Interviewer: The binder covers a largely helical surface of the target, a hemerythrin HHE cation binding domain-containing protein from Actinomycetota.

The target sequence is: MGEGRTLIMVHKHLRQELRQIRDAVDEVAAGRRPAEDARSLISHMTIRQNYWTLGGFCASYCRVLTLHHSLEDQVFPGLAGHEPALGPVIEKLSREHEVIADVITGLDTALTRLLSDETGFDDVRDQVALLDRLLTSHLDYEESQLVEPLGRLGY

The starting 88-residue minibinder is: NKIKKIIKKLKKAAKKLKKDPDNKKLRKEFRKLAEEFFDQAALDIFKEFVEKAKKSKDDFIQLLRLIFLFTIELLELFFGEYRNFRNQ

A model of the two together, with the target as the first chain:
């Protein structure tokens, strides 16, 4: 199992945290204000607080994800030194990291608008959904290709 | 070694923040330590460490473990911060 198990563990945490972000986005979008809740003036204040909380959480997740991929980009080429057949896999992972970085940039732009003039929520929602699709596909591919080789590397 | 030391400080700062999540001084300390971790990971010193580790299978395995465990620790810290703030 070796470092293949550790990769699965880090990916589990990445998936779980992104799910929390998606749930927060859905809560804000749904406007969790049932008709029996007569707090419309308070809801405006709560909406602003929710935007701030969501923005902070998204920004923090994006920083950790960027670091994670930066570390992988620096370390994973060593895998090709030990198992040369992984060269094309490592190259594809690195290119996927670049695509994800572009999505993160788009999300950062949307978050800036959301926090400054409250007009970027739909863009935040779109970029989070895009990040979720791309990251999920990326993590699935990485696991399918690297878990077994990482397990063998320890032996 | 600097990276391992920073992670230890991050874990300690996170435990303090979990106990007193509204403490602005503790939040500032945690953010500063997280920024130091990002700076150290991006430095040329880390790149040299990676190149040295490529020459030894055992060192390379330890490096892989290190980068994955550090990511987990950072996610746990930021996830905890979000949960505490949202529960306000």
């Amino acid at each position: 199992m070796g470092e293949g198990r550790t990769l699965i563990m880090v990916h589990k945490h990445l998936r779980q945290e992104l799910r929390q972000i998606r749930d927060a986005v859905d809560e804000v979008a749904a406007g969790r204000r049932p008709a029996e809740d007569a707090r419309s003036l308070i809801s405006h204040m709560t909406i602003r607080q929710n935007y701030w909380t969501l923005g902070g959480f998204c920004a923090s997740y994006c920083r950790v994800l960027t670091l994670h991929h930066s570390l992988e980009d620096q370390v994973f080429p060593g895998l090709a030194g030990h198992e040369p057949a992984l060269g094309p896999v490592i190259e594809k992972l690195s290119r996927e990291h670049e695509v994800i970085a572009d999505v993160i940039t788009g999300l950062d732009t949307a978050l800036t608008r959301l926090l400054s003039d409250e007009t970027g929520f739909d863009d935040v929602r779109d970029q989070v959904a895009l990040l979720d699709r791309l990251l999920t596909s990326h993590l699935d591919y990485e696991e399918s290709q690297l878990v077994e080789p990482l397990g063998r590397l320890g032996y | 070694n600097k990276i391992k030391k920073i992670i230890k400080k991050l874990k300690k700062a996170a435990k303090k923040l979990k106990k007193d999540p509204d403490n602005k001084k503790l939040r500032k300390e945690f953010r500063k330590l997280a920024e130091e971790f990002f700076d150290q990971a991006a430095l040329d010193i880390f790149k040299e460490f990676v190149e040295k580790a490529k020459k030894s299978k055992d060192d390379f395995i330890q490096l892989l473990r290190l980068i994955f465990l550090f990511t987990i620790e950072l996610l746990e810290l930021f996830f905890g911060e979000y949960r505490n703030f949202r529960n306000q």

How do they meet?

Designer: Mainly through the binder's third helix, which lies along hydrophobic target residues such as Val10, Val64 and Val75. All structures and outcomes here are computed, with no experimental measurement behind them.

Interviewer: The first step combines Phe46Asp and Leu74Lys. Binder Phe46 touches target Leu71 and Gln74, and binder Leu74 touches target Val64. Would you expect these mutations to help engagement?

Designer: No, they should hinder it severely, and no reliable pose emerges. Charges probably suit these greasy contacts poorly, though either mutation could be responsible. The starting design stays.

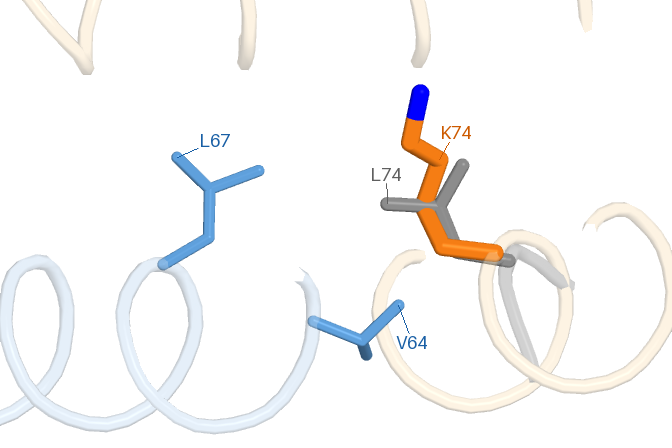
Leu74Lys beside target Val64 and Leu67, with the old side chain gray, the new one orange and target residues blue. In every panel, a dashed line is a polar contact in that particular model; the text counts only contacts that most of the models share.

Interviewer: Binder Phe60 rests against target Val75, Gly78, Leu79, His82 and Leu153. What is the net effect of Phe60Leu?

Designer: Essentially none is predicted, so it is not kept. Leucine retains all those partners except Val75, suggesting that the aromatic ring is dispensable.

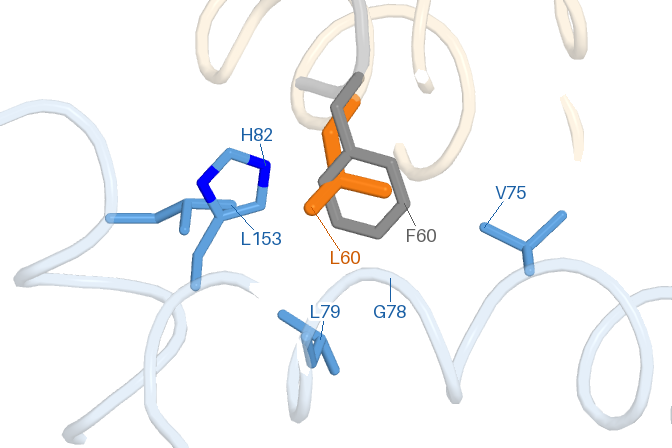
Phe60Leu with target Val75, Gly78, Leu79, His82 and Leu153.

Interviewer: Binder Arg86 forms a salt bridge with target Glu27. What is the expected effect of Arg86Thr?

Designer: It is expected to diminish binding and is dropped. Threonine finds no steady partner, and a few distant contacts disappear too. The bridge may help secure this particular pose.

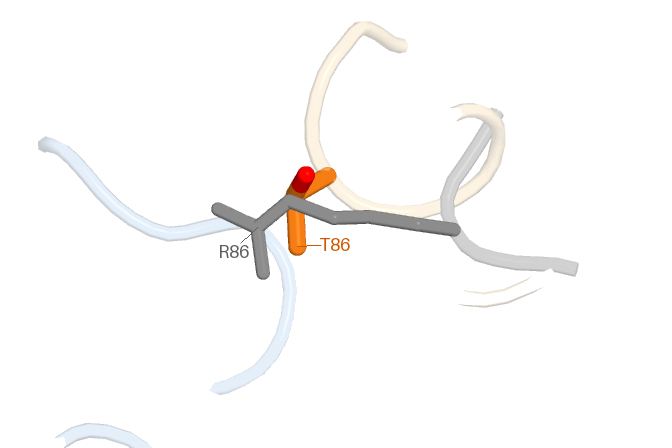
Arg86Thr, with the old binder laid onto the new pose and no target residue near enough to draw.

Interviewer: Binder Lys57 touches target His82 and Leu153, hydrogen bonding to the latter's backbone, while binder Arg65 touches target Glu3. With Lys57Phe and Arg65Lys, do we lose predicted affinity?

Designer: Yes, it falls sharply in the model, leaving no dependable pose, and both are discarded. Phenylalanine's side chain cannot hydrogen bond as lysine's does, which may contribute.

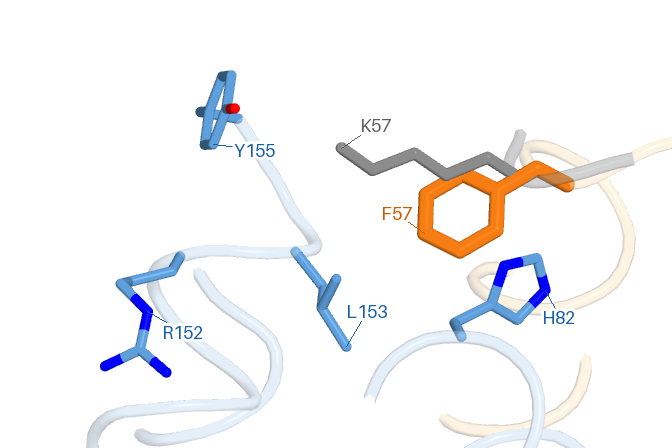
Lys57Phe near target His82, Arg152, Leu153 and Tyr155.

Interviewer: Binder Phe68 sits among target Thr6, Leu7, Val10, His68 and Phe76, and binder Tyr82 against target Thr53 and Phe57. Are Phe68Thr and Tyr82Asp deleterious?

Designer: Yes, the pair is predicted to be highly deleterious and is set aside. The binder cannot be placed with confidence, perhaps because short side chains cannot replace the packing of two rings.

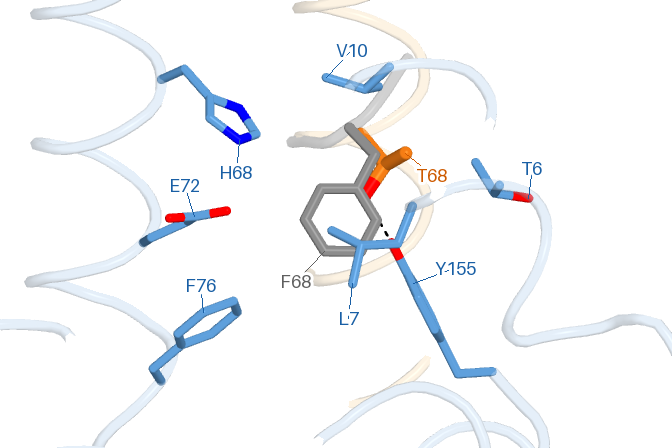
Phe68Thr among target Thr6, Leu7, Val10, His68, Glu72 and Phe76.

Interviewer: Binder Arg31 has no steady partner, and Phe60 still has its patch around target Leu79. Would you expect Arg31Phe with Phe60Pro to help?

Designer: Yes, it should, and this becomes the best design so far. The pose shifts. Binder Phe31 meets target Trp52, Gly55, Gly56 and Leu115, while Pro60 keeps only target Gly78 and His82. Binder Leu17 and Pro21 also reach target Trp52, and binder Asp22 pairs with target Arg48. This added patch may outweigh lost packing on target Leu67 and Leu71, but neither mutation can take sole credit.

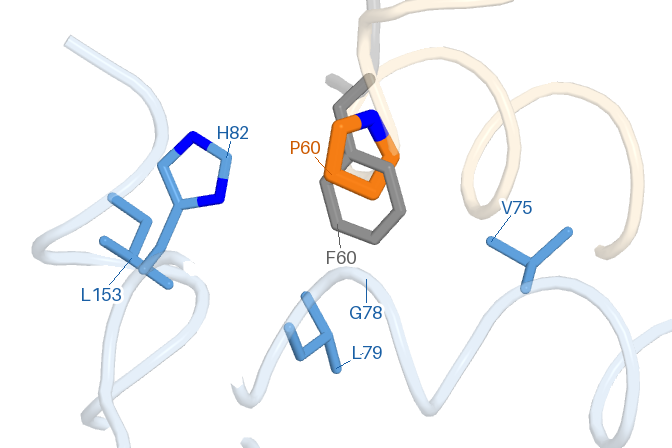
Phe60Pro with target Val75, Gly78, Leu79, His82 and Leu153.

Interviewer: What is the net effect of Leu17Met, where the binder's leucine now leans on target Trp52?

Designer: No net effect is computed, so leucine stays. Methionine touches the same tryptophan, and either hydrophobic chain seems adequate.

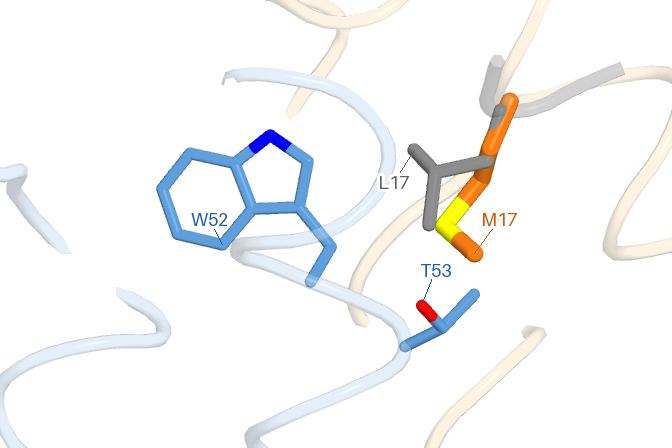
Leu17Met beside target Trp52 and Thr53.

Interviewer: Binder Phe68 now contacts target Thr6, Leu7, Val10, His68 and Glu72. What do you expect from Phe68His?

Designer: It is expected to enhance binding and is carried forward. The histidine lies against target Val10 and Tyr155 and hydrogen bonds to target Glu72 and Tyr155. It probably suits this partly polar pocket by keeping a flat ring while adding bonding groups.

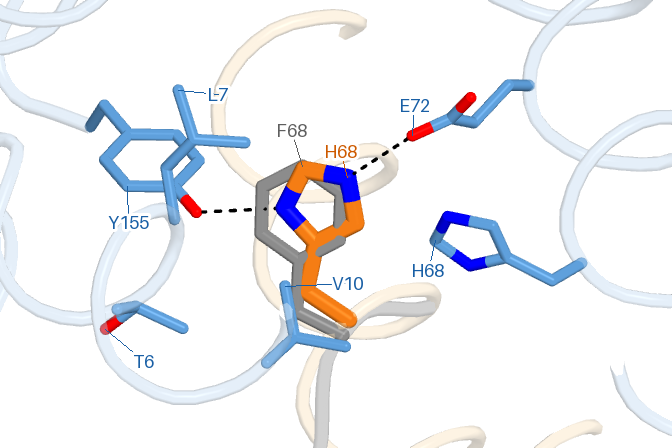
Phe68His among target Thr6, Leu7, Val10, His68, Glu72 and Tyr155.

Interviewer: Binder Ala13 has no stable target contact, Glu35 grazes target Arg63, and Ile61 touches target Leu153 and Tyr155. Do Ala13Val, Glu35Asn and Ile61Val cost predicted affinity?

Designer: No, modelled affinity holds about level, and none is adopted. Each position's contacts stay as they were, which probably explains it.

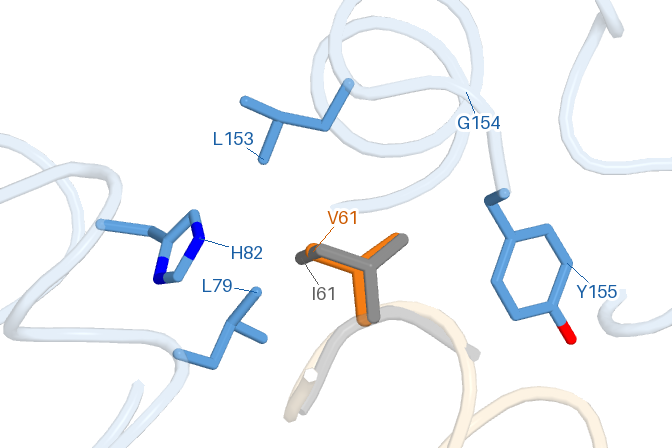
Ile61Val near target Leu79, His82, Leu153 and Tyr155.

Interviewer: Take Glu35Asn, again at that glancing contact, with Leu64Ile, where binder Leu64 meets target Leu150 and Tyr155. Is that deleterious?

Designer: No, it is predicted to be neutral, and we leave it. Binder Ile64 trades target Leu150 for Val75, Phe76 and Leu79, while binder Lys18 loses a backbone hydrogen bond to target Gln49. The changes may offset each other.

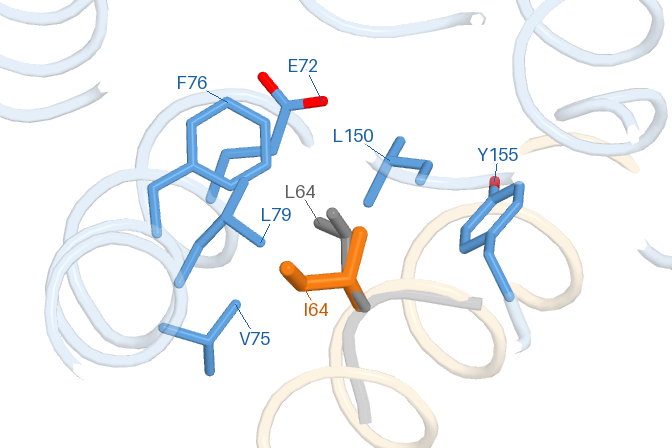
Leu64Ile with target Val75, Phe76, Leu79, Leu150 and Tyr155.

Interviewer: Binder Arg27 touches target Trp52 near the like-charged Arg48. Binder Ile61 meets target Leu153 and Tyr155, and binder Ile67 meets target Leu71, Glu72 and Val75. Should Arg27Trp, Ile61Leu and Ile67Trp help?

Designer: No, they should hinder engagement greatly and are rejected. No credible pose remains. Tryptophan may be too bulky, especially at the central position 67, but the three effects cannot be separated.

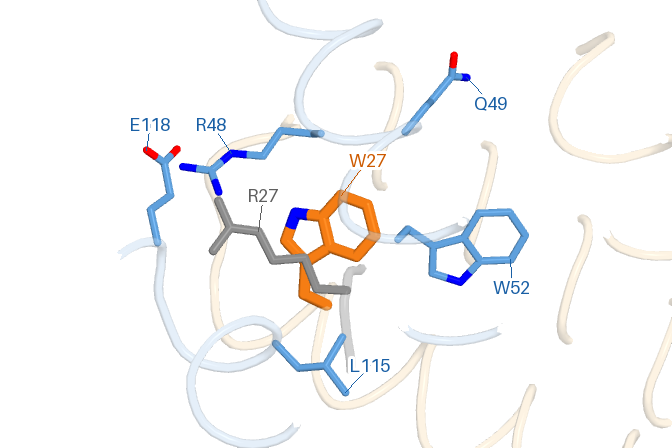
Arg27Trp near target Arg48, Gln49, Trp52, Leu115 and Glu118.

Interviewer: Binder Leu17 touches target Trp52, and binder Tyr82 touches target Phe57. What is the net effect of Leu17Met with Tyr82His?

Designer: The prediction hardly changes, so neither is kept. The pose shifts, the methionine only brushes target Gln49, and nearby backbone hydrogen bonds vanish. The histidine still meets target Phe57, so a smaller ring may suffice there.

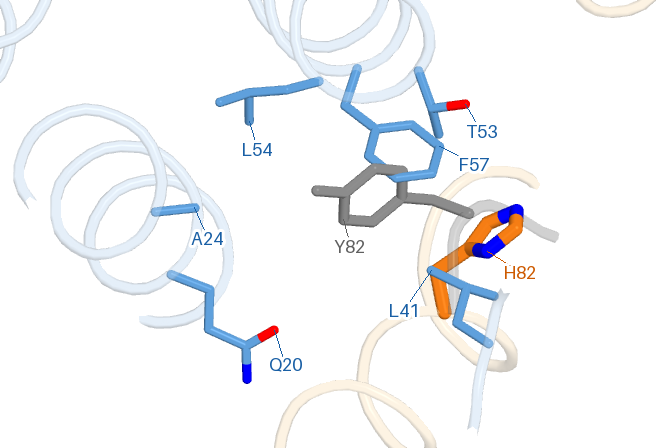
Tyr82His near target Thr53, Leu54 and Phe57.

Interviewer: Binder Arg65 now lies against target Thr6 and Tyr155. What is expected of Arg65Lys alone?

Designer: No real effect is expected, and arginine stays. Lysine keeps both contacts and the charge. That points toward Lys57Phe as the earlier problem, although the pose has since changed.

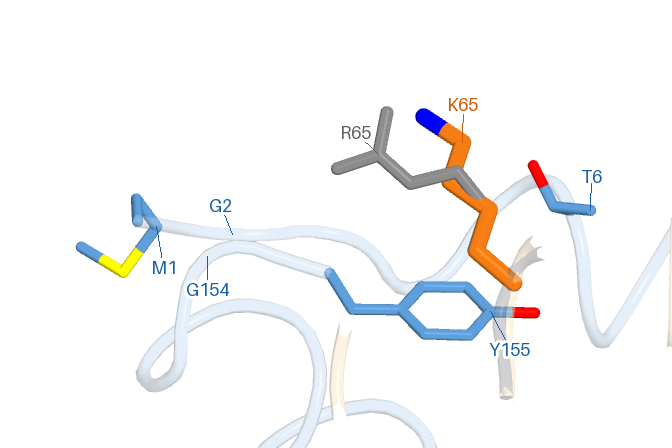
Arg65Lys beside target Thr6 and Tyr155.

Interviewer: Binder Leu64 touches target Leu150 and Tyr155. Binder Leu75 covers target His13, Leu14, Glu17, Tyr61 and Val64, and binder Arg86 now only skims target Gln20 and Glu27. Do we lose predicted affinity with Leu64Ile, Leu75Ile and Arg86Val?

Designer: No, the model has us gaining it, and all three enter the best design so far. Binder Ile64 again reaches target Val75, Phe76 and Leu79, Ile75 gives up only target Tyr61, and Val86 settles on target Thr53. Binder Phe79 also gains packing, and Tyr82 a hydrogen bond to the target backbone. With its salt bridge already gone, the arginine probably had little left to offer, but the gain belongs to the set.

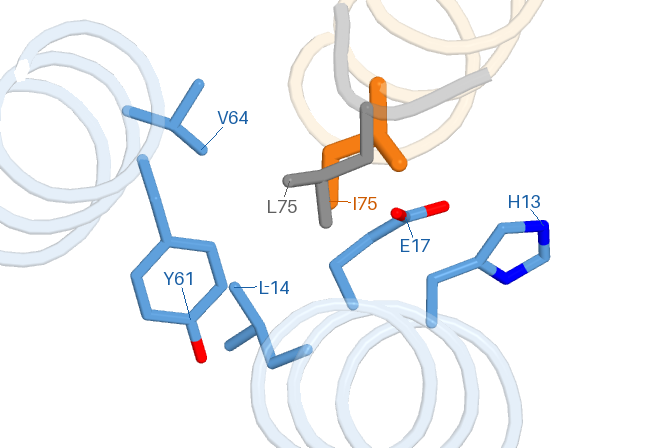
Leu75Ile with target His13, Leu14, Glu17, Tyr61 and Val64.

Interviewer: Binder Ala14 has no lasting target contact, and Ile61 still meets target Leu153 and Tyr155. Is Ala14Val with Ile61Val deleterious?

Designer: No, it is predicted to be advantageous, and both are retained. Binder Val14 reaches target Trp52, Val61 keeps its partners, and binder Arg27 gains a salt bridge to target Glu118. Extra packing on the tryptophan is a plausible reason, though Ala14Val is not isolated.

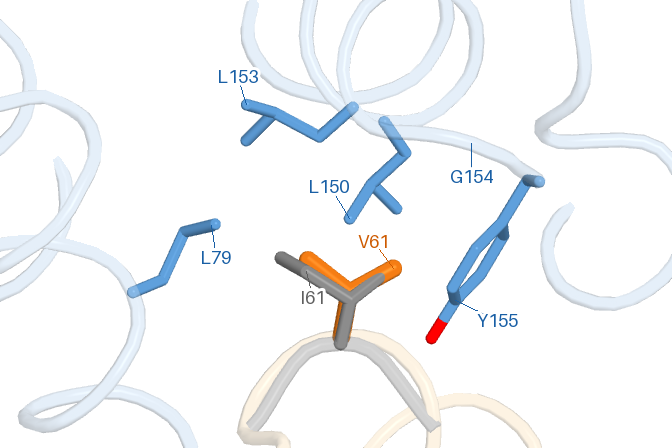
Ile61Val near target Leu79, Leu150, Leu153 and Tyr155.

Interviewer: Binder Glu35 now forms a salt bridge with target Arg63. Binder Pro60 touches target Gly78 and His82, and Val61 touches target Leu153 and Tyr155. Would you expect Glu35Gln, Pro60Phe and Val61Ile to help?

Designer: No, they should hinder engagement badly and are discarded. Binder Gln35 replaces the bridge with a hydrogen bond, Phe60 adds target Leu79, and Ile61 keeps its partners. Some packing along the third helix is lost, but the contacts do not explain so large a drop.

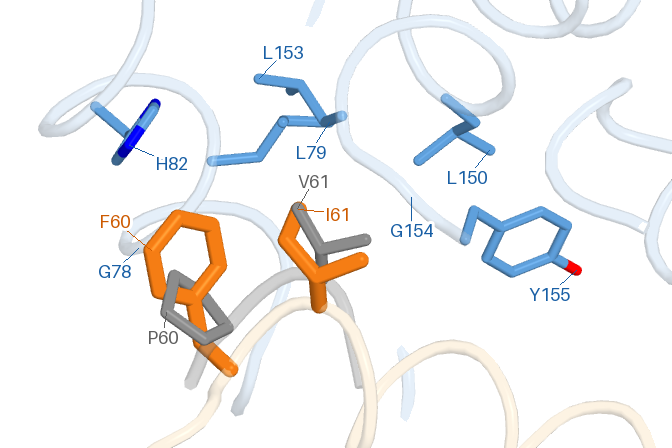
Val61Ile and Pro60Phe near target Gly78, Leu79, His82, Leu153 and Tyr155.

Interviewer: Binder Phe31 covers target Trp52, Gly55, Gly56 and Leu115, while binder Gln62 has no steady partner. What is the net effect of Phe31Asn with Gln62Arg?

Designer: Little or none is predicted, so neither is adopted. The asparagine keeps only target Leu115, and the arginine finds no partner. The ring at 31 appears less essential by now than its contacts suggest.

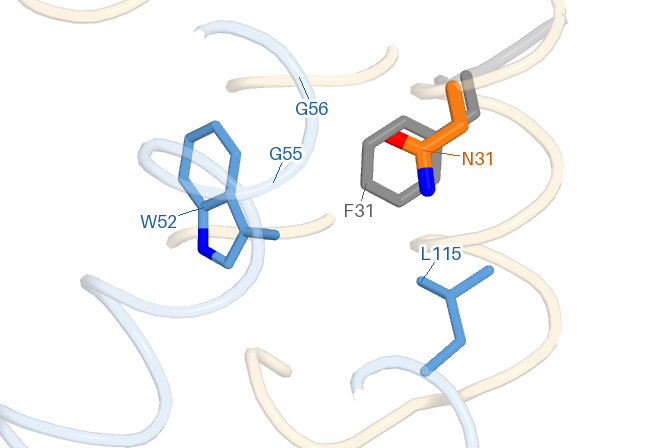
Phe31Asn with target Trp52, Gly55, Gly56 and Leu115.

Interviewer: Which design is best overall?

Designer: The one carrying Ala14Val, Arg31Phe, Phe60Pro, Ile61Val, Leu64Ile, Phe68His, Leu75Ile and Arg86Val. It is predicted to bind far better than the start, with a confidently modelled interface.

Its sequence is: NKIKKIIKKLKKAVKKLKKDPDNKKLRKEFFKLAEEFFDQAALDIFKEFVEKAKKSKDDPVQLIRLIHLFTIELIELFFGEYRNFVNQ

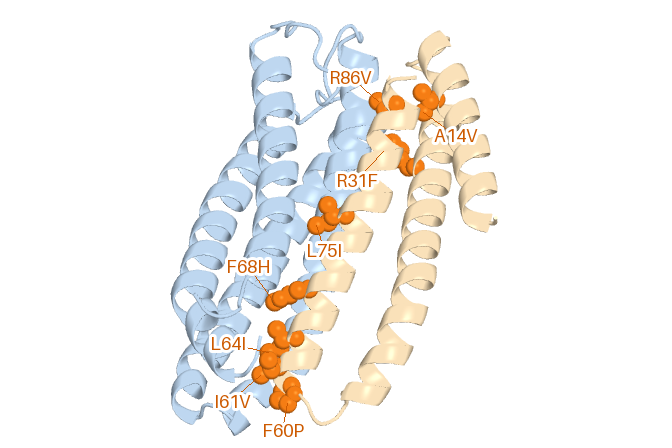
The whole final complex, with the target pale blue, the binder pale orange and side chains that differ from the start as orange spheres.

Interviewer: What does this target want from a binder?

Designer: The predictions favor a mostly hydrophobic third helix, with medium aliphatic side chains at binder positions 61, 64, 67, 74 and 75, rings at 79 and 82, and histidine at 68 bonding to target Glu72. They also favor nonpolar residues at binder 14 and 17 against target Trp52, and salt bridges from binder Asp22, Arg27 and Glu35 to target Arg48, Glu118 and Arg63, respectively. In the shifted pose, proline at 60 and valine at 86 are worth keeping.

The warnings come mostly from combined mutations, so they are tentative: avoid charges on hydrophobic contacts, tryptophans at 27 and 67, and short polar replacements for the rings at 68 and 82.